User: The target is large ribosomal subunit protein uL22 from unclassified Candidatus Sumerlaeota.

Target sequence (residues cited without a prefix): MVSRATARFQPVAPRKMRYVADLIRGMTVAEAQTALSLLHRPSAVPIIKRLLGSAAANSQRADSDDLVVGRIWVGGGPTLKRWRARALGRGVTIRKRSSHITIELTGPLGGSEEA

Starting antibody Fv (heavy chain H: and light chain L:, each numbered sequentially): VH: DVQLQESGPSLVKPSQTLSLTCSVTGDSIGFRYWSWIRKFPGNRLEYMGYVYDEIFEVYNPSLKSRISITRDTSKNQYYLDLNSVTTEDTATYYCANIRQGYWGQGTLVTVSA VL: DIVLTQSPATLSVTPGNSVSLSCRASQSISYSLHWYQQKSHESPRLLIKAVSTLASGIPSRFSGSGSGTDFTLSINSVETEDFGMYFCQQSSGLIKTFGGGTKLEIK

Predicted starting complex, target first:
């Protein structure tokens, strides 16, 4: 592992995040950034694009675009339950799912475990 | 043991659509990179493109809008359609997952009047 | 497009001798270079991934080196089963490209 970045409490359901994570697993940083630019997933892509940039910057390497997305995984975050009072003891529960996502970059010689 | 097997016609007339099937055994085709590659006479290899799923596919610009790669997860198959073929499309066609190192046997398709 | 130029086009060798095959990229592809072997009437077989990592089941007489634009496949003590075509392939972009190939033949 060369570098890691984690984004917690992202306001996107884990399934939506996992779709994008699975797509870029095994790509180089450069390849993944290109794929993310082509992908129409407006809730997950901006989060993962920023996170990938952070992981690359955390490596402190000039050649960070050649690093590989060696591991990427999504965990379910807390479900936020909000009670909003309205009139005379009535209210509604609002549920918002969140995700945690982690990217680990590996060196080019270590490559993806998949070809 | 992942195995890939091409099937389809060996002879296609110019202007027709070349349609091939790749049958995959030993692994599910879901959310993997399933590609078509062809080898011309003279040993030149061309990467034609791949399908990941119904909304993300990548095609070689040299094939413009002639190419479509699709999949059927219930049959564990993916397909190549190449429209408006000419004799320049005569080649051996391979289905492959090159990231994992899997290749089919290849099928020779001849385009001739 | 990233162009991969392989040399020589044909290499004749007596079994038991060692050889090196060259692949040059038109631009830097860092370590995103792979080597394939294709024997007559067979499909390509992955030999080496990411410049120097042997694929599963590949004999240790195969090795790879290089980075950036210049890459080498080496075969130590060529065996009769090694004759055939060898291709390099880049994965730096979403659209992959292959070199023109080197034919390894018996001298």
């Amino acid at each position: 592992m060369v570098s890691r970045a984690t984004a917690r409490f992202q306001p996107v359901a884990p399934r939506k995040m996992r779709y994008v994570a699975d797509l870029i697993r095994g790509m180089t940083v450069a390849e993944a950034q290109t794929a993310l630019s082509l992908l129409h997933r407006p809730s997950a892509v901006p989060i993962i694009k920023r996170l990938l940039g952070s992981a690359a910057a955390n490596s402190q390497r000039a050649d960070s675009d050649d690093l590989v997305v060696g591991r990427i995984w999504v965990g379910g975050g807390p479900t936020l339950k909000r009670w909003r009072a309205r009139a005379l003891g009535r209210g509604v529960t609002i549920r918002k799912r969140s995700s945690h996502i982690t990217i680990e970059l590996t060196g080019p010689l270590g490559g993806s475990e998949e070809a | 043991d992942v195995q890939l097997q091409e099937s389809g016609p060996s002879l296609v007339k110019p202007s027709q659509t070349l349609s091939l099937t790749c049958s995959v055994t030993g692994d599910s085709i879901g959310f993997r990179y399933w590609s078509w590659i062809r080898k011309f006479p003279g040993n030149r290899l061309e990467y034609m493109g791949y399908v990941y799923d119904e909304i993300f596919e990548v095609y070689n610009p040299s094939l413009k809008s002639r190419i479509s790669i699709t999949r059927d997860t219930s049959k564990n198959q993916y397909y190549l359609d190449l429209n408006s073929v000419t004799t320049e499309d005569t080649a051996t066609y391979y289905c492959a997952n090159i990231r994992q190192g899997y290749w089919g046997q290849g099928t020779l398709v001849t385009v001739s009047a | 497009d990233i162009v991969l130029t392989q040399s020589p086009a044909t290499l004749s060798v007596t079994p038991g001798n060692s050889v090196s095959l060259s692949c040059r990229a038109s631009q830097s592809i860092s370590y995103s270079l792979h080597w394939y072997q294709q024997k007559s009437h067979e499909s390509p077989r992955l030999l080496i991934k990411a410049v120097s990592t042997l694929a599963s089941g590949i004999p240790s007489r195969f090795s790879g080196s290089g980075s950036g634009t210049d890459f080498t496949l080496s075969i130590n003590s060529v065996e009769t089963e090694d004759f055939g075509m060898y291709f390099c392939q880049q994965s730096s972009g979403l659209i992959k490209t292959f070199g023109g190939g080197t034919k390894l033949e018996i001298k």

Advisor: All structures and binding outcomes here are computed predictions, not assay results.

User: L:Y31 packs against the target's P108 and L109, and L:L94 against E31, T34 and A35. Do L:Y31L and L:L94F together improve or spoil predicted binding?

Advisor: They spoil it, and the mutant has no reliable pose. Phenylalanine may crowd the helix, or leucine may cover less than tyrosine did; the pairing leaves this open.

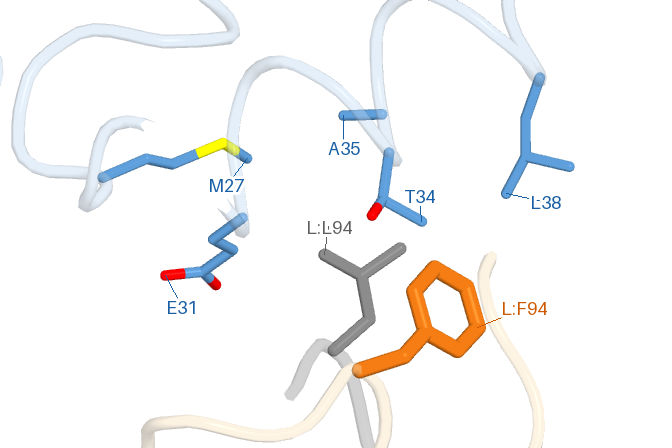
L:L94F on the parent's pose near E31, T34 and A35, with the old side chain gray, the new one orange and the target blue. Each close-up shows one of several predicted models, with close polar atoms joined by dashes; the description keeps to bonds found in a majority of the models.

User: L:K96 forms a salt bridge with E31. Is L:K96R an improvement or a regression?

Advisor: A predicted regression, without a dependable pose. The charge is unchanged, so arginine's longer reach and broader tip probably fit this site less well.

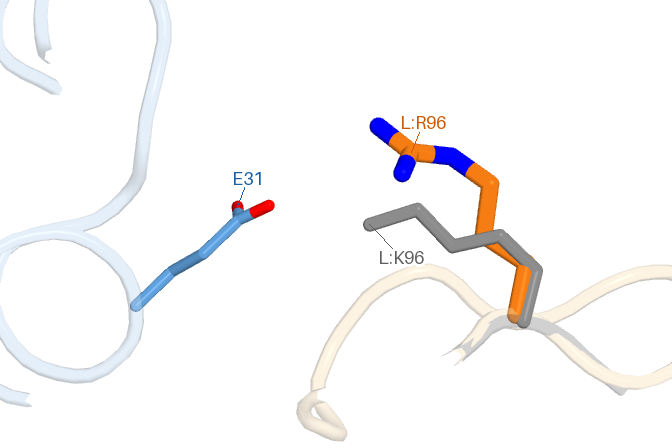
L:K96R on the parent's pose beside E31.

User: H:Y33 hydrogen-bonds to the L23 backbone and packs on L23 and M27, while H:I98 has no steady contact. Assume H:Y33H and H:I98L are introduced. Is binding predicted to drop?

Advisor: No, it is predicted to stay level, so the parent remains. Histidine only grazes L23 and M27, and H:L98 makes no lasting contact. H:R99 now packs on M27, perhaps compensating.

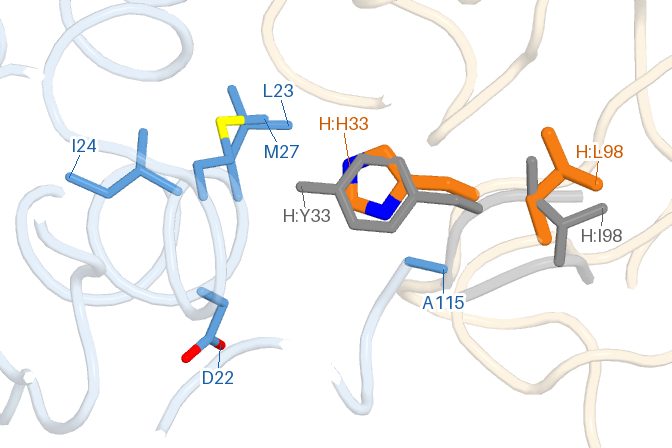
H:Y33H and H:I98L with L23, M27 and A115.

User: L:S32 only brushes T28. Does L:S32H help or hurt?

Advisor: It helps predicted binding, and this mutant becomes the parent. Histidine packs on T28, D66 and E113, hydrogen-bonding to E113 and the D66 backbone. L:H34 also reaches A115, and L:S91 bonds to E113. The polar ring probably spans a gap that serine leaves open.

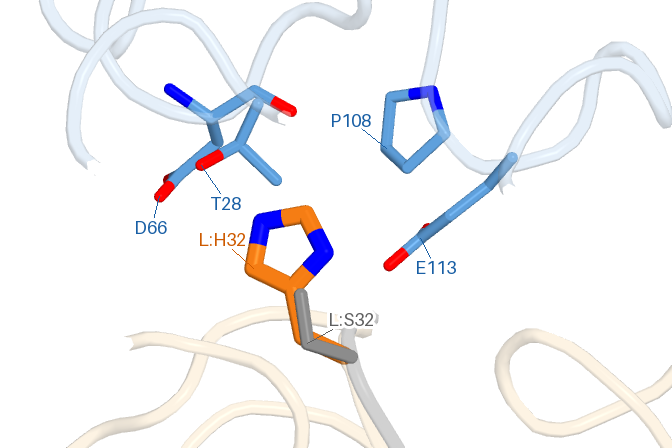
L:S32H among T28, D66 and E113.

User: H:Y33 holds L23 and M27, and L:S92 lightly touches T28 and E31. How does H:Y33H with L:S92Y compare with the parent?

Advisor: It is a large predicted regression, with no trustworthy pose. H:Y33H was tolerated earlier, so the combination or the changed parent may matter, but no contacts explain it.

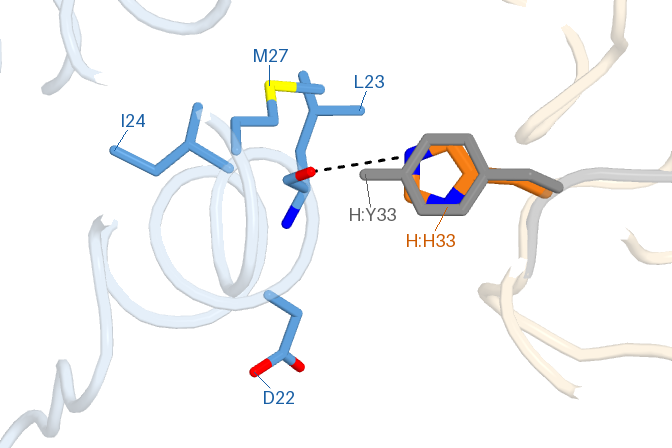
H:Y33H near D22, L23 and M27.

User: L:S30 hydrogen-bonds to D66, and L:H32 engages T28, D66 and E113. With L:S30R and L:H32K, is binding predicted to drop?

Advisor: Yes, sharply, and the pose becomes uncertain. Positive charges might seem suited to this acidic patch, but long, flexible side chains may fail to reproduce the existing hydrogen bonds.

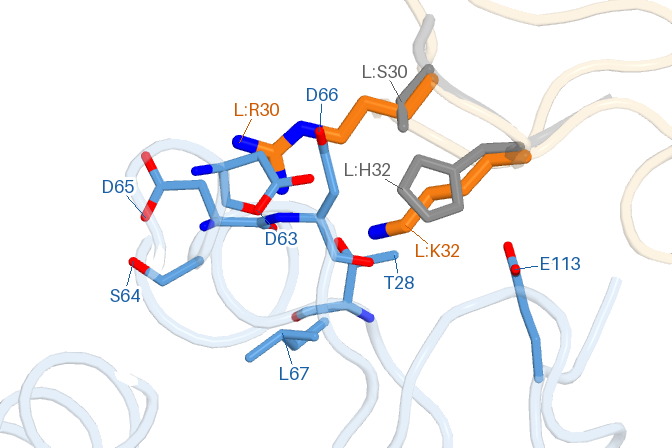
L:S30R and L:H32K on the parent's pose near T28, D66 and E113.

User: H:Y52 packs on Y19 and L23, and L:S92 skims T28 and E31. Do H:Y52F and L:S92Y improve or spoil binding?

Advisor: They seem to do neither in the predictions, and the parent stays. H:F52 adds D22 to its packing, and L:Y92 hydrogen-bonds to D66. However, H:Y33 loses M27 and H:F56 loses L38 and L39, so gains and losses may cancel.

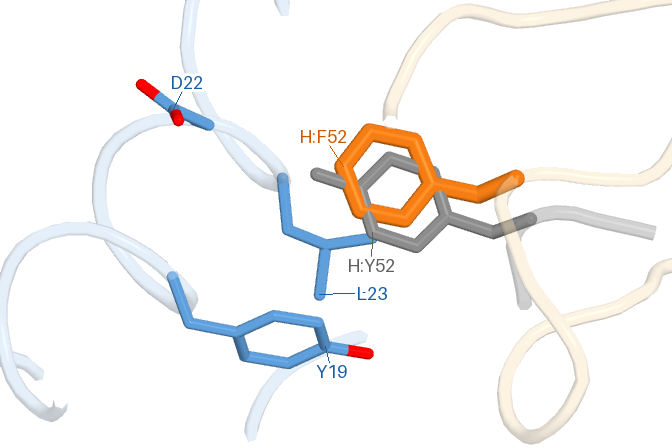
H:Y52F against Y19, D22 and L23.

User: Now H:Y52F, at Y19 and L23, comes with H:E57K and L:Y31R. H:E57 has no steady contact, and L:Y31 rests on P108 and L109. Improvement or regression?

Advisor: A predicted improvement, and all three carry forward. H:F52 again adds D22, H:K57 stays clear of the target, and L:R31 keeps only P108. H:F56 trades L38 for M27, while H:Y33 loses M27 and L:S91 loses E113. Added positive charge may suit the acidic surface, but no single replacement can be credited.

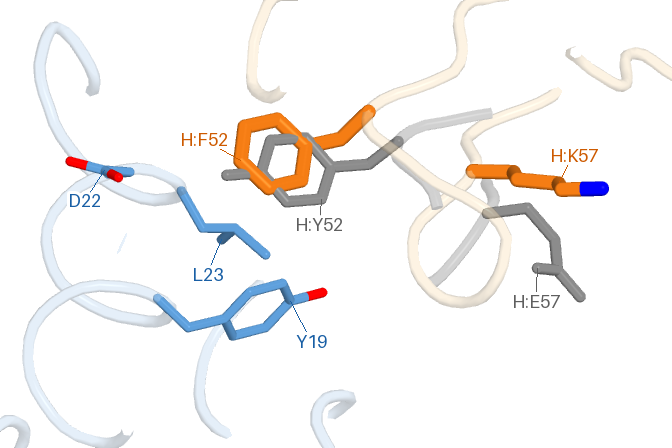
H:Y52F and H:E57K with Y19, D22 and L23.

User: L:S91 grazes E31 and E114, and L:S92 grazes T28 and E31. Would L:S91Y with L:S92Y lower predicted binding?

Advisor: No, it is predicted to rise, giving a new parent. L:Y91 packs on T28, and L:Y92 just reaches A30. The rings may fill space the serines left, though the explanation is incomplete: H:F56 loses M27, L:H34 loses A115 and L:L94 loses E31.

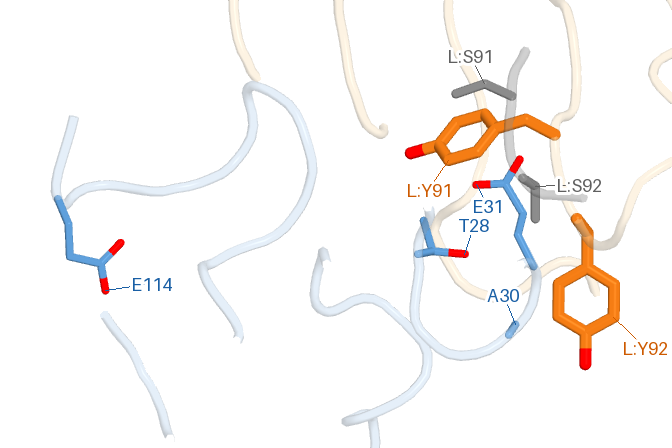
L:S91Y and L:S92Y near T28, A30 and E31.

User: L:L94 sits against T34 and A35. Does L:L94K strengthen or weaken binding?

Advisor: It greatly weakens predicted binding, leaving no convincing pose. Although E31 is nearby, burying a charge against threonine and alanine is probably costly, whereas leucine's nonpolar branch suits them.

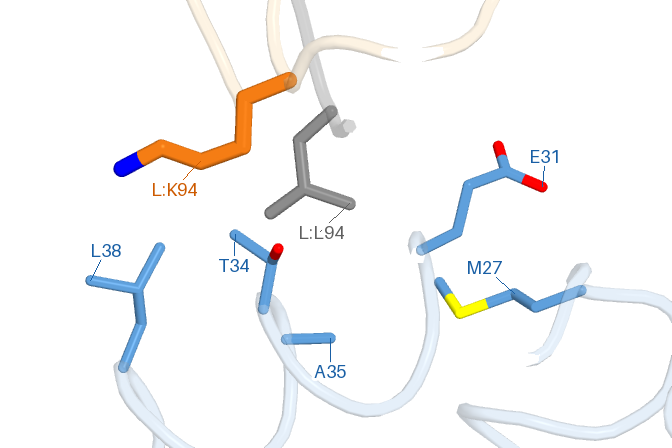
L:L94K on the parent's pose near E31, T34 and A35.

User: H:Y33 bonds to the L23 backbone, and L:H32 packs on T28 and D66 and bonds to D66. Is H:Y33H with L:H32S a step forward or back?

Advisor: A predicted step forward, and both enter the parent. H:H33 keeps the backbone bond and packs on M27, while L:S32 barely meets T28 and D66. H:R99 swaps a bond to the R25 backbone for a salt bridge with E31, L:S30 switches from D66 to D63, and L:R31 packs on D66. With tyrosines now nearby, L:H32 may no longer be needed, though neither replacement is isolated.

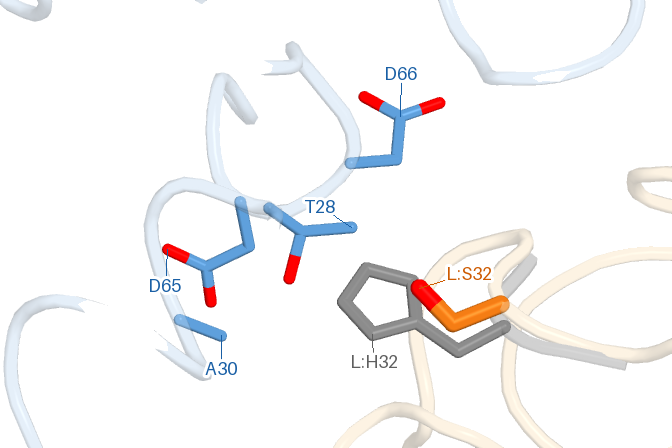
L:H32S near T28, D65 and D66.

User: H:H33 holds the L23 backbone and M27, and L:L94 packs on E31, T34 and A35. Assume H:H33L and L:L94N. Does predicted binding fall?

Advisor: Yes, it falls. H:L33, whose side chain cannot hydrogen-bond, only brushes L23 and M27. L:N94 bonds to the E31 backbone and keeps T34 and A35, while L:Y92 loses its packing on D65. The missing L23 bond or the more polar L:N94 could be responsible.

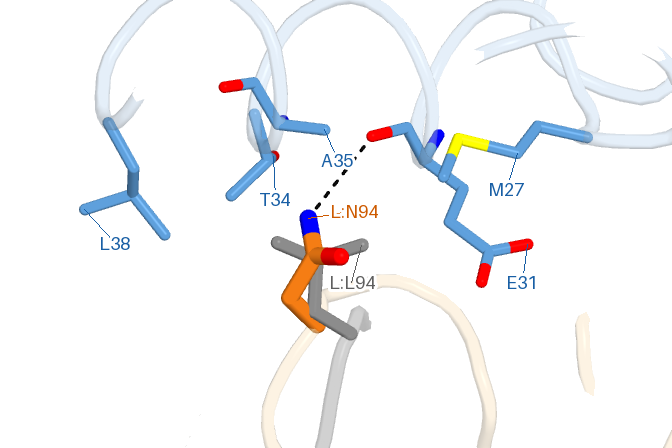
L:L94N beside E31, T34 and A35.

User: H:V58 has no steady contact, and L:G93 hardly touches E31. Do H:V58I and L:G93N help or hurt?

Advisor: Predicted binding is about unchanged, so neither is kept. H:I58 grazes L38, L:N93 grazes E31, and L:A50 picks up P108. Both replaced positions seem peripheral.

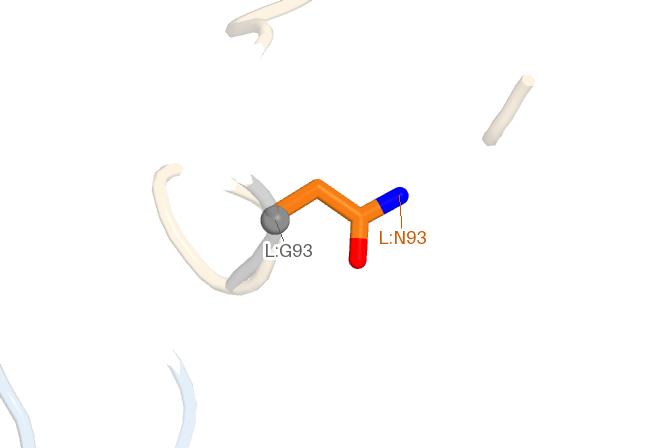
L:G93N, with no target residue close enough to draw.

User: H:D53 hydrogen-bonds to Y19 and packs against it, while L:G93 skims E31. Is H:D53Y with L:G93H an improvement or a regression?

Advisor: A large predicted regression, with no reliable pose. Replacing a short hydrogen-bond acceptor with a bulky ring plausibly disrupts the Y19 contact, though L:H93 may contribute.

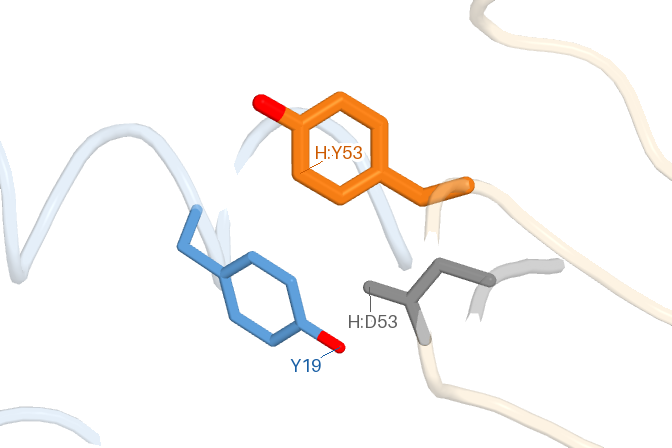
H:D53Y on the parent's pose beside Y19.

User: Neither L:V51 nor L:T53 steadily touches the target. With L:V51A and L:T53Q, is binding predicted to drop?

Advisor: No, it is predicted to hold level, and the parent stands. L:Q53 reaches L109 and L:A50 meets P108, while L:A51 stays clear. L:S30 replaces L:R31 in packing on D66. Extra contact along this edge apparently adds little.

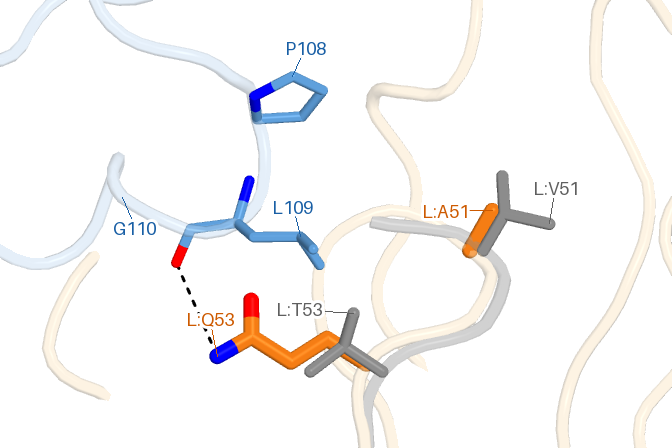
L:V51A and L:T53Q near P108, L109 and G110.

User: L:Y92 packs on A30 and D65 and hydrogen-bonds to D65, and L:K96 pairs with E31. Do L:Y92D and L:K96R improve or spoil binding?

Advisor: They spoil predicted binding badly. L:D92 only brushes A30, and L:R96 loses the salt bridge. L:K96R was already unfavorable alone, and aspartate probably adds repulsion near D65.

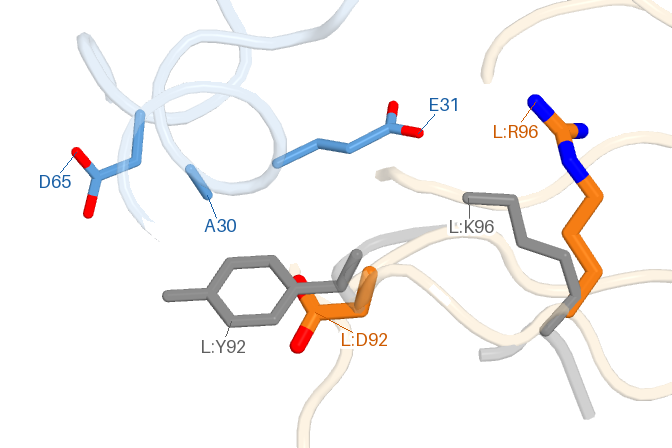
L:Y92D and L:K96R with A30, E31 and D65.

User: H:I55 lightly touches Y19 and R41, and L:L94 packs on E31, T34 and A35. How does H:I55W with L:L94Y compare?

Advisor: It is a predicted regression. H:W55 still only grazes the same residues. L:Y94 keeps T34 and reaches L38, as H:F56 now does, but loses E31 and A35. The ring may be too large for leucine's place, though tryptophan could share the blame.

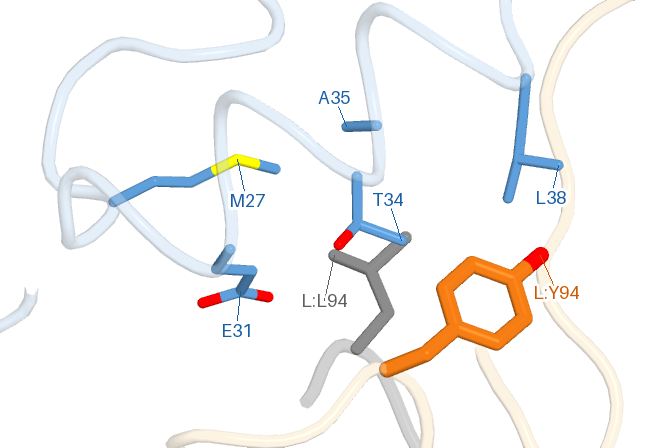
L:I94's position is shown as L:L94Y near T34, A35 and L38.

User: Which design is best overall?

Advisor: The current parent, carrying H:Y33H, H:Y52F, H:E57K, L:Y31R, L:S91Y and L:S92Y. It is predicted to bind far better than the start, with moderate confidence in its interface.

Final sequence: VH: DVQLQESGPSLVKPSQTLSLTCSVTGDSIGFRHWSWIRKFPGNRLEYMGYVFDEIFKVYNPSLKSRISITRDTSKNQYYLDLNSVTTEDTATYYCANIRQGYWGQGTLVTVSA VL: DIVLTQSPATLSVTPGNSVSLSCRASQSISRSLHWYQQKSHESPRLLIKAVSTLASGIPSRFSGSGSGTDFTLSINSVETEDFGMYFCQQYYGLIKTFGGGTKLEIK

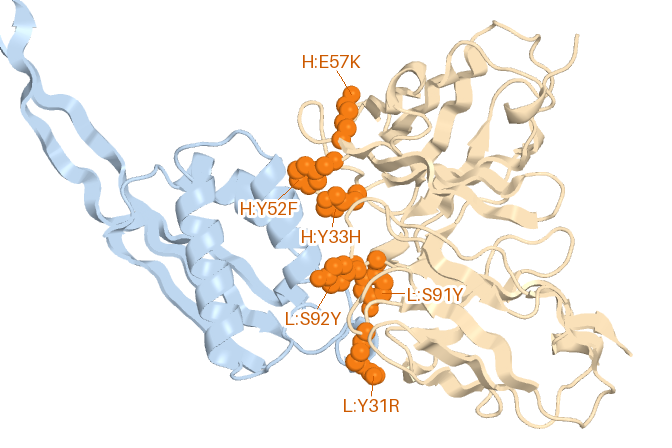
The final complex, with the target pale blue, the binder pale orange and side chains that differ from the start as orange spheres.

User: What does this target want from a binder?

Advisor: The predictions favor aromatic packing across Y19, D22, L23, A35 and L39, supplied by H:F31, H:F52 and H:F56. Polar anchors accompany it: short H:D53 for Y19, and a hydrogen-bonding ring at H:33 for the L23 backbone. E31 is best met by H:R99 and by lysine specifically at L:96, and T34 and A35 by nonpolar leucine at L:94. Tyrosines at L:91 and L:92 cover T28, A30 and D65, while L:S30 and L:R31 meet D63 and D66.

The predictions disfavor lysine at L:94 and arginine at L:96. On evidence from paired replacements only, they also argue against rings or asparagine at L:94, leucine at H:33, bulk at H:53, an acid at L:92, and long basic side chains at both L:30 and L:32. Context matters too: histidine at L:32 helps early, yet the best predicted design has serine there.